Side-chain replacements in a minibinder against ribosomal protein bS16

The binder covered a surface of small ribosomal subunit protein bS16 made up of strands, adjoining loops and a helix, where exposed hydrophobic side chains lay among several arginines. All structures and effects on binding came from computational prediction, and none was measured.

Target sequence: MVTIRLARGGAKKRPFYQVVVTDSRNARDGRFIERVGFFNPIATGQAEALRLDLDRIEHWLGLGATVSDRVSSLIKDAKKAA

Starting binder sequence: SEKRVVLNLMYEMARDVGASEEEYQIIKGHVDAYYDNGGPEPPPEDAETISEISDKAVEKELEREEARAAAAAKGHHQ

Computed backbone of the complex, before any changes:
Amino acid sequence: MVTIRLARGGAKKRPFYQVVVTDSRNARDGRFIERVGFFNPIATGQAEALRLDLDRIEHWLGLGATVSDRVSSLIKDAKKAA
Amino acid sequence: SEKRVVLNLMYEMARDVGASEEEYQIIKGHVDAYYDNGGPEPPPEDAETISEISDKAVEKELEREEARAAAAAKGHHQ
Repeated sequence: MVTIRLARGGAKKRPFYQVVVTDSRNARDGRFIERVGFFNPIATGQAEALRLDLDRIEHWLGLGATVSDRVSSLIKDAKKAA
Repeated sequence: SEKRVVLNLMYEMARDVGASEEEYQIIKGHVDAYYDNGGPEPPPEDAETISEISDKAVEKELEREEARAAAAAKGHHQ
């Protein structure tokens, strides 16, 4: 029911993805419970490309949140990098 | 490293949408430039290609989640 997934932000043709905790029933209405990170696939210069709040993510996982396939891989990789 | 994390994510997105080898090389070139060469502005056509891949991949993932939710709802009534 509660899911951690990527959500489209930014402007048209300027994608920016938030990593959000959502109620899976509200996936498309843009509402979410908490933002726990972001990913900018076209980051340049000093802009951060990736940020994950692993402490908040682990909190929600401990409460039984499910995770989308791409965020699941992202979390695994980020933990190895830490 | 963060570079490897970002590259793996973008490769998985590209795989989800059936990207060509040229598109994979555009992704690699951008990620290398960002992390290794000071993050120069990518050519506009490369930025557009990356954006289209990531948008399509995220949309496909949402469609799969919606399909799973619909199937689970059907299966819960016995």

The starting binder laid helix 1 against target F39, L50 and R70, helix 2 along the target's P41–A49 loop, and helix 3 across target Y17, R8 and R28. Each step made replacements in the binder and was compared with the parent, the best design up to that point.

Step 1. E12D with E61K left predicted binding essentially unchanged. In helix 1, D12 kept the salt bridge to target R70 but lost the hydrogen bond to target S73. In helix 3, K61 gave up hydrogen bonds to target S68 and the D69–R70 backbone, and placed a positive charge beside R70. A new backbone hydrogen bond from binder A57 to target R70 may have compensated.

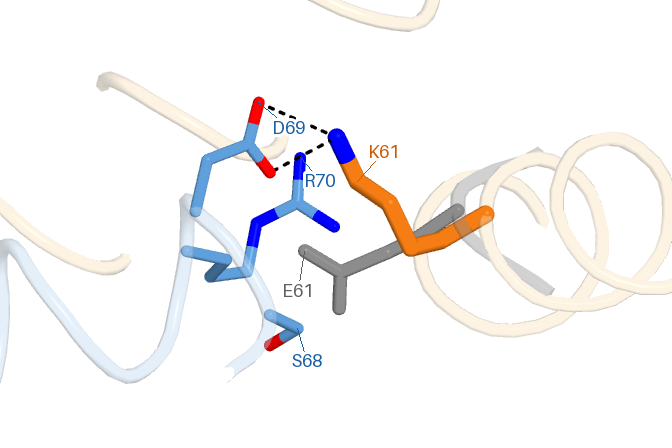
E61K near target S68, D69 and R70, with the old side chain gray, the new one orange and target residues blue. Only one of the repeated predictions is pictured each time, with dashes for its possible hydrogen bonds; the text follows the consensus of the predictions, so the two can differ.

Step 2. S1Q and E61S were predicted to be tolerated. Position 1 only grazed target A81 in either form. The short serine withdrew from target S68–R70, shedding both the glutamate's hydrogen bonds and its like-charge approach to D69, which now paired with binder R64. These effects may have balanced.

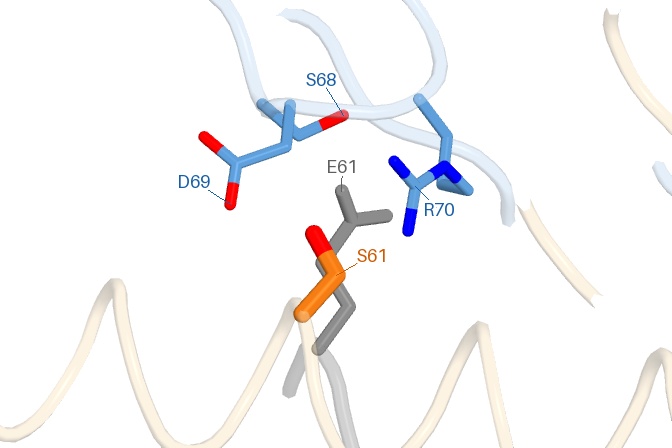
E61S beside target S68, D69 and R70.

Step 3. With Y34K and G38V, computed binding hardly moved. Like the tyrosine in helix 2, K34 lay against target A43 and T44 and hydrogen-bonded to the A47 backbone, suggesting that a ring was not essential. It lost target A49 but bonded to target G45, which binder G39 released. V38 made no lasting contact.

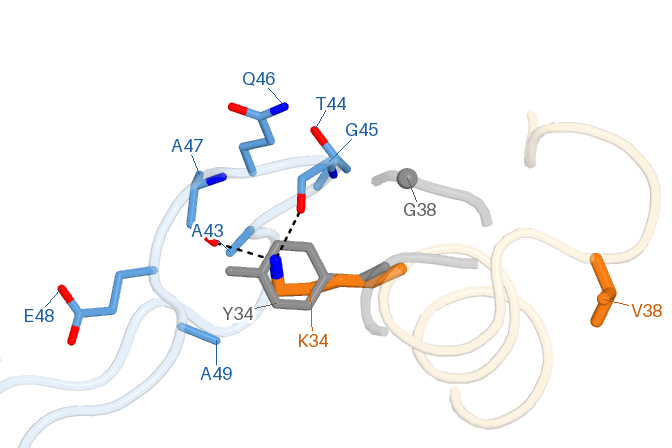
Y34K and G38V with target residues A43–A49.

Step 4. S54T together with E63R was predicted to strengthen binding, and the design became the parent. In helix 3, T54 preserved the hydrogen bond to target Y17 and the packing on Y17 and P41, where its extra methyl group may have improved the fit. R63 brought a like charge near target R28, hardly an obvious benefit, while binder E65 gained contact with target T3 and S24. Neither replacement was tested alone.

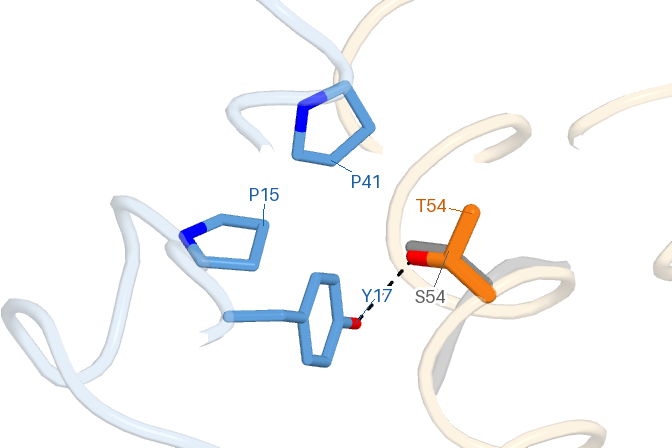
S54T among target P15, Y17 and P41.

Step 5. Predicted binding was reduced by V5I and M13Y. These helix 1 positions kept their partners, I5 on target L50 and D77, and Y13 on target R70. However, binder V58 lost target L6, and binder E65 lost target T3 and R5, so the added bulk may have displaced helix 3.

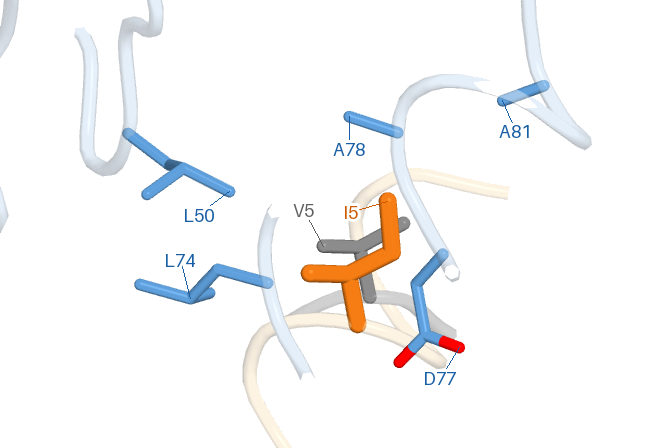
V5I near target L50, L74 and D77.

Step 6. Y34W combined with E41L was predicted to impair binding. The tryptophan touched more of the target loop but exchanged the tyrosine's hydrogen bonds to the A47 and A49 backbone for bonding to G45. In the binder's loop, L41 traded a salt bridge with target R14 for packing on target T44. The added nonpolar contact apparently did not repay the polar losses.

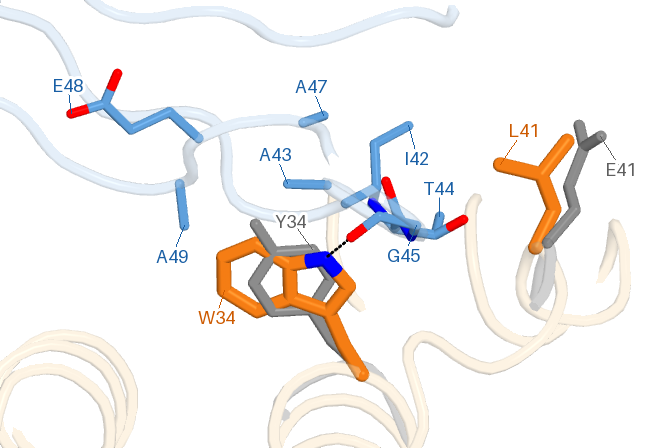
Y34W and E41L along target residues I42–A49.

Step 7. Computed binding fell sharply with M13Q and E61M. The methionine at 13 had rested on target R70, whereas the polar glutamine scarcely reached target L6, F39 or R70. M61 still lay against R70 but lost the hydrogen bonds to target S68–R70. Because those bonds had also been lost in steps 1 and 2, their absence alone seemed insufficient, and weaker packing at 13 may have contributed.

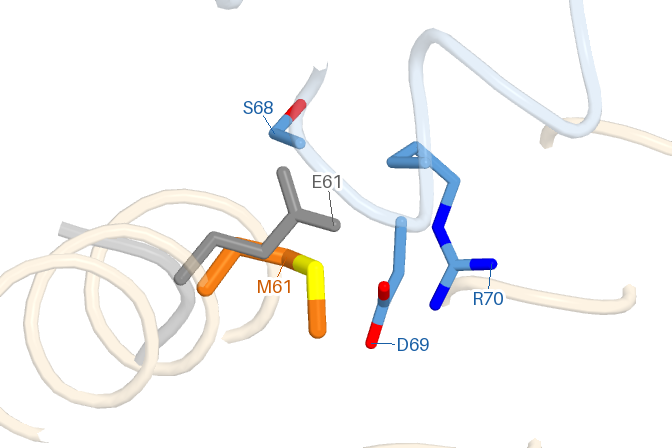
E61M next to target S68, D69 and R70.

Step 8. V58W and R64W, both in helix 3, had little effect on predicted binding. W58 retained the valine's contacts with target L6 and Y17, reached target R8 and hydrogen-bonded to the L6 backbone. W64 forfeited a salt bridge to target D69, possibly offsetting those gains.

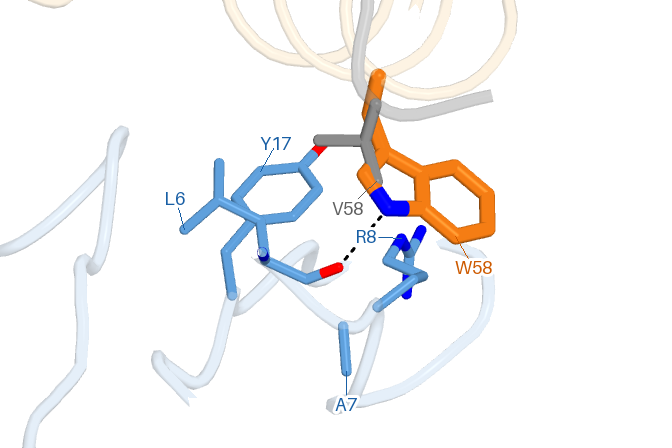
V58W with target L6, R8 and Y17.

Step 9. The pair Y34L and V58M was predicted to weaken binding. M58 packed on target L6 and Y17 as valine had. L34 still touched target A43 and T44 but, lacking a polar tip, lost the bonds to the A47 and A49 backbone, a plausible cause of the decline.

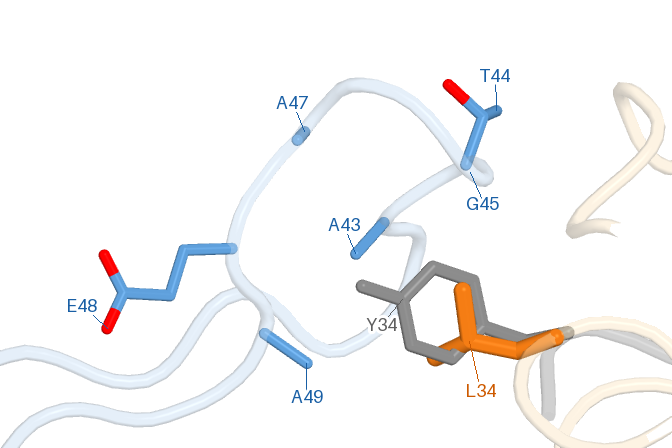
Y34L facing target A43, T44, A47 and A49.

Step 10. Computed binding went up with E12G and E61D, and both were carried forward. G12 gave up the glutamate's salt bridge to target R70 and hydrogen bond to target S73, leaving a backbone hydrogen bond to R70. D61 maintained the bonds to target S68–R70 with a shorter side chain, and binder M13 gained packing on target F39. Smaller residues around R70 may have allowed closer seating.

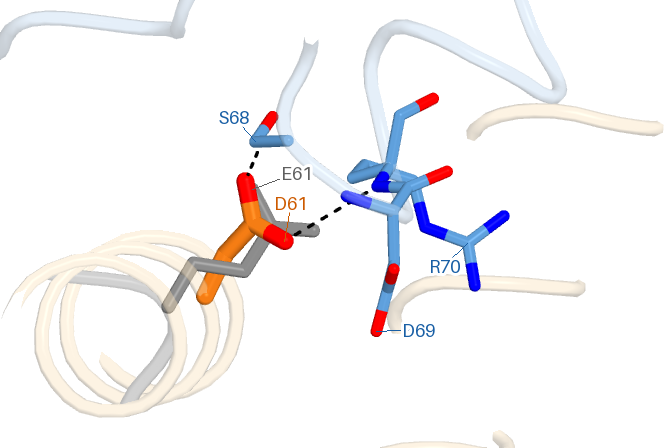
E61D alongside target S68, D69 and R70.

Step 11. S51A and R63E, in helix 3, were predicted to be neutral. Alanine sat against target P15 as serine had, suggesting that the hydroxyl was dispensable. E63 removed the like charge near target R28 but formed no salt bridge with it.

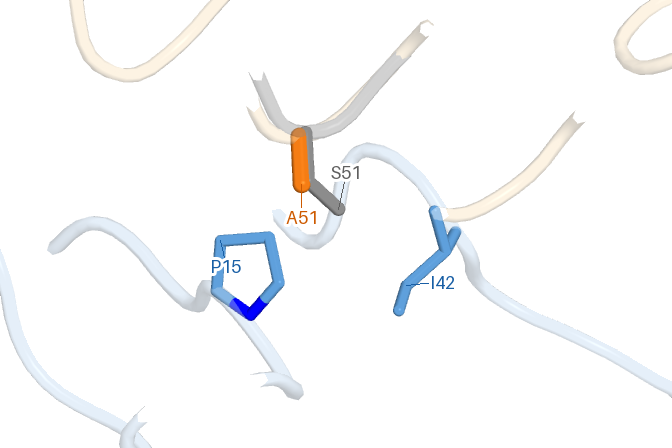
S51A near target P15 and I42.

Step 12. P42I with S51A was predicted to be advantageous, giving a new parent. The binder's loop proline had only brushed target T44, whereas isoleucine packed against it, and binder H30 gained a hydrogen bond to the target A43 backbone. A51 again rested on target P15. Since S51A had brought no gain alongside R63E, P42I was the likelier contributor.

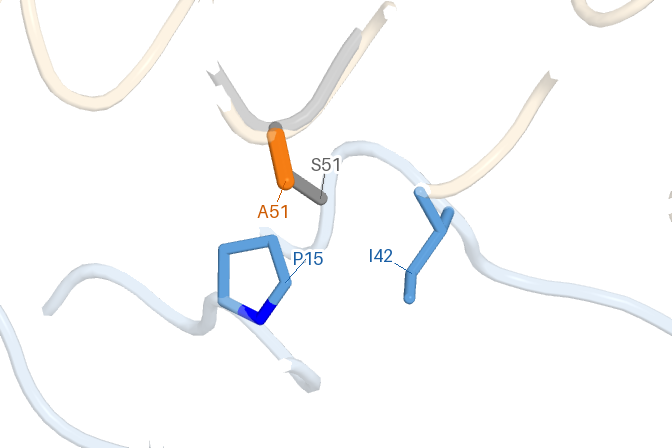
S51A with target P15 and I42.

Step 13. Predicted binding was about the same after D55N and E59F in helix 3. N55 kept the hydrogen bonds to target Y17 but lost the salt bridge to target R8. F59 lost the salt bridge to target R28 and found no stable partner. These ion pairs apparently added little, as is common for charges exposed to water.

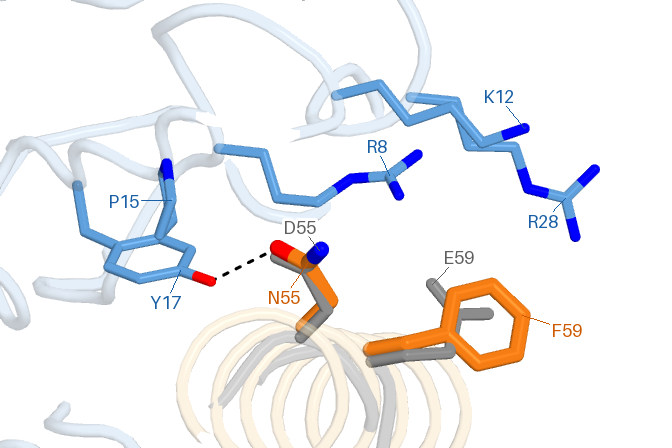
D55N and E59F near target R8, Y17 and R28.

Step 14. L9D and Y34I were predicted to be severely damaging. In helix 1, the leucine had packed on target F39, R70 and L74. Aspartate formed a salt bridge with R70 but left F39 and put a charge against nonpolar L74. I34 retained only target A43, losing the bonds to the A47 and A49 backbone. Either change could have been costly.

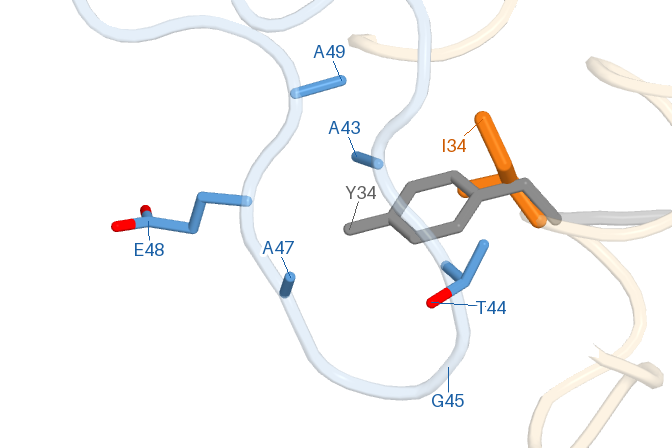
Y34I beside target A43, T44, A47 and A49.

Step 15. R68Q and A69L, late in helix 3, left computed binding roughly level. Q68 lost the salt bridge to target D69, while L69, in place of an alanine that skimmed target S24, packed on target R25. Binder D61 exchanged its hydrogen bonds to target S68 and D69 for a salt bridge to R70, so gains and losses may have cancelled.

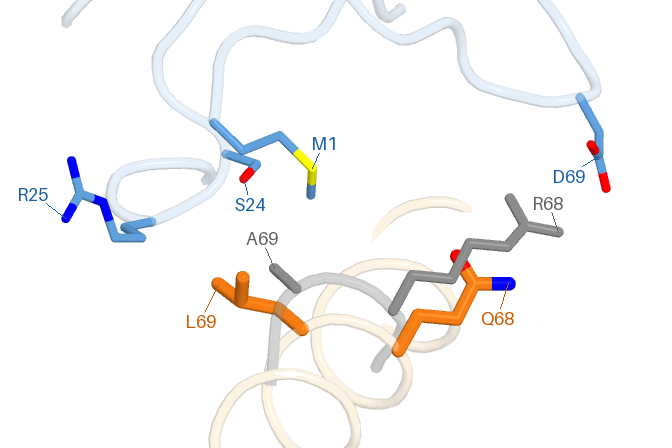
R68Q and A69L near target S24, R25 and D69.

Step 16. With V5E and G12D, computed binding went down. E5 kept the valine's partners but set a carboxylate against hydrophobic target L50 and acidic target D77, probably a poor match. D12 restored the salt bridge to target R70 and the hydrogen bond to S73, yet binder M13 lost its packing on target F39.

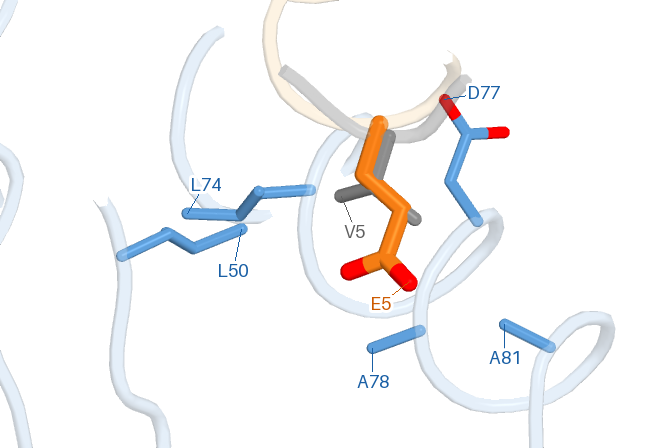
V5E near target L50, L74 and D77.

The best design came from step 12 and carried E12G, P42I, S51A, S54T, E61D and E63R. Its predicted binding was greatly improved over the start, and its interface was modelled with confidence.

Final binder sequence: SEKRVVLNLMYGMARDVGASEEEYQIIKGHVDAYYDNGGPEIPPEDAETIAEITDKAVEKDLRREEARAAAAAKGHHQ

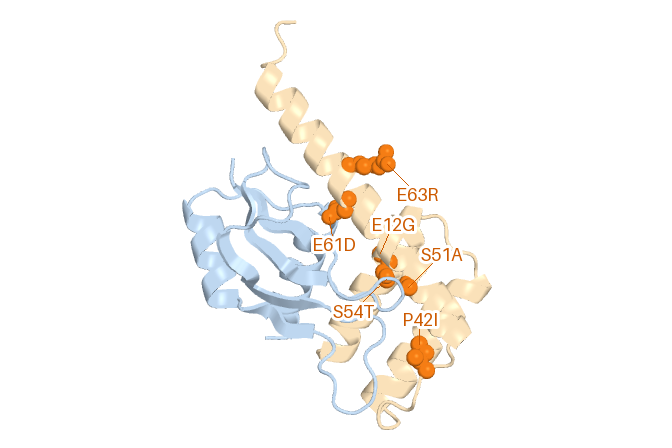
The final complex, with the target pale blue, the binder pale orange and side chains differing from the start as orange spheres.

Although paired replacements left individual effects uncertain, the predictions favored nonpolar residues of moderate size at binder positions 5, 9 and 13, covering target L50, L74, F39 and R70. Binder M10 and I50 packed on target P41 but were never varied. Along the target's P41–A49 loop, the predictions favored isoleucine at binder position 42 and a long, polar-tipped residue at 34, such as tyrosine or lysine, able to bond to the A47 backbone. In helix 3, they favored threonine at 54 and a hydrophobic residue at 58 against target Y17, a small residue at 51 against target P15, and aspartate at 61 paired with glycine at 12 around target R70. Salt bridges to target R8 and R28 appeared dispensable. The predictions argued against acidic residues at binder positions 5 and 9, extra bulk at 5 and 13 together, glutamine at 13 combined with methionine at 61, and leucine, isoleucine or tryptophan at 34.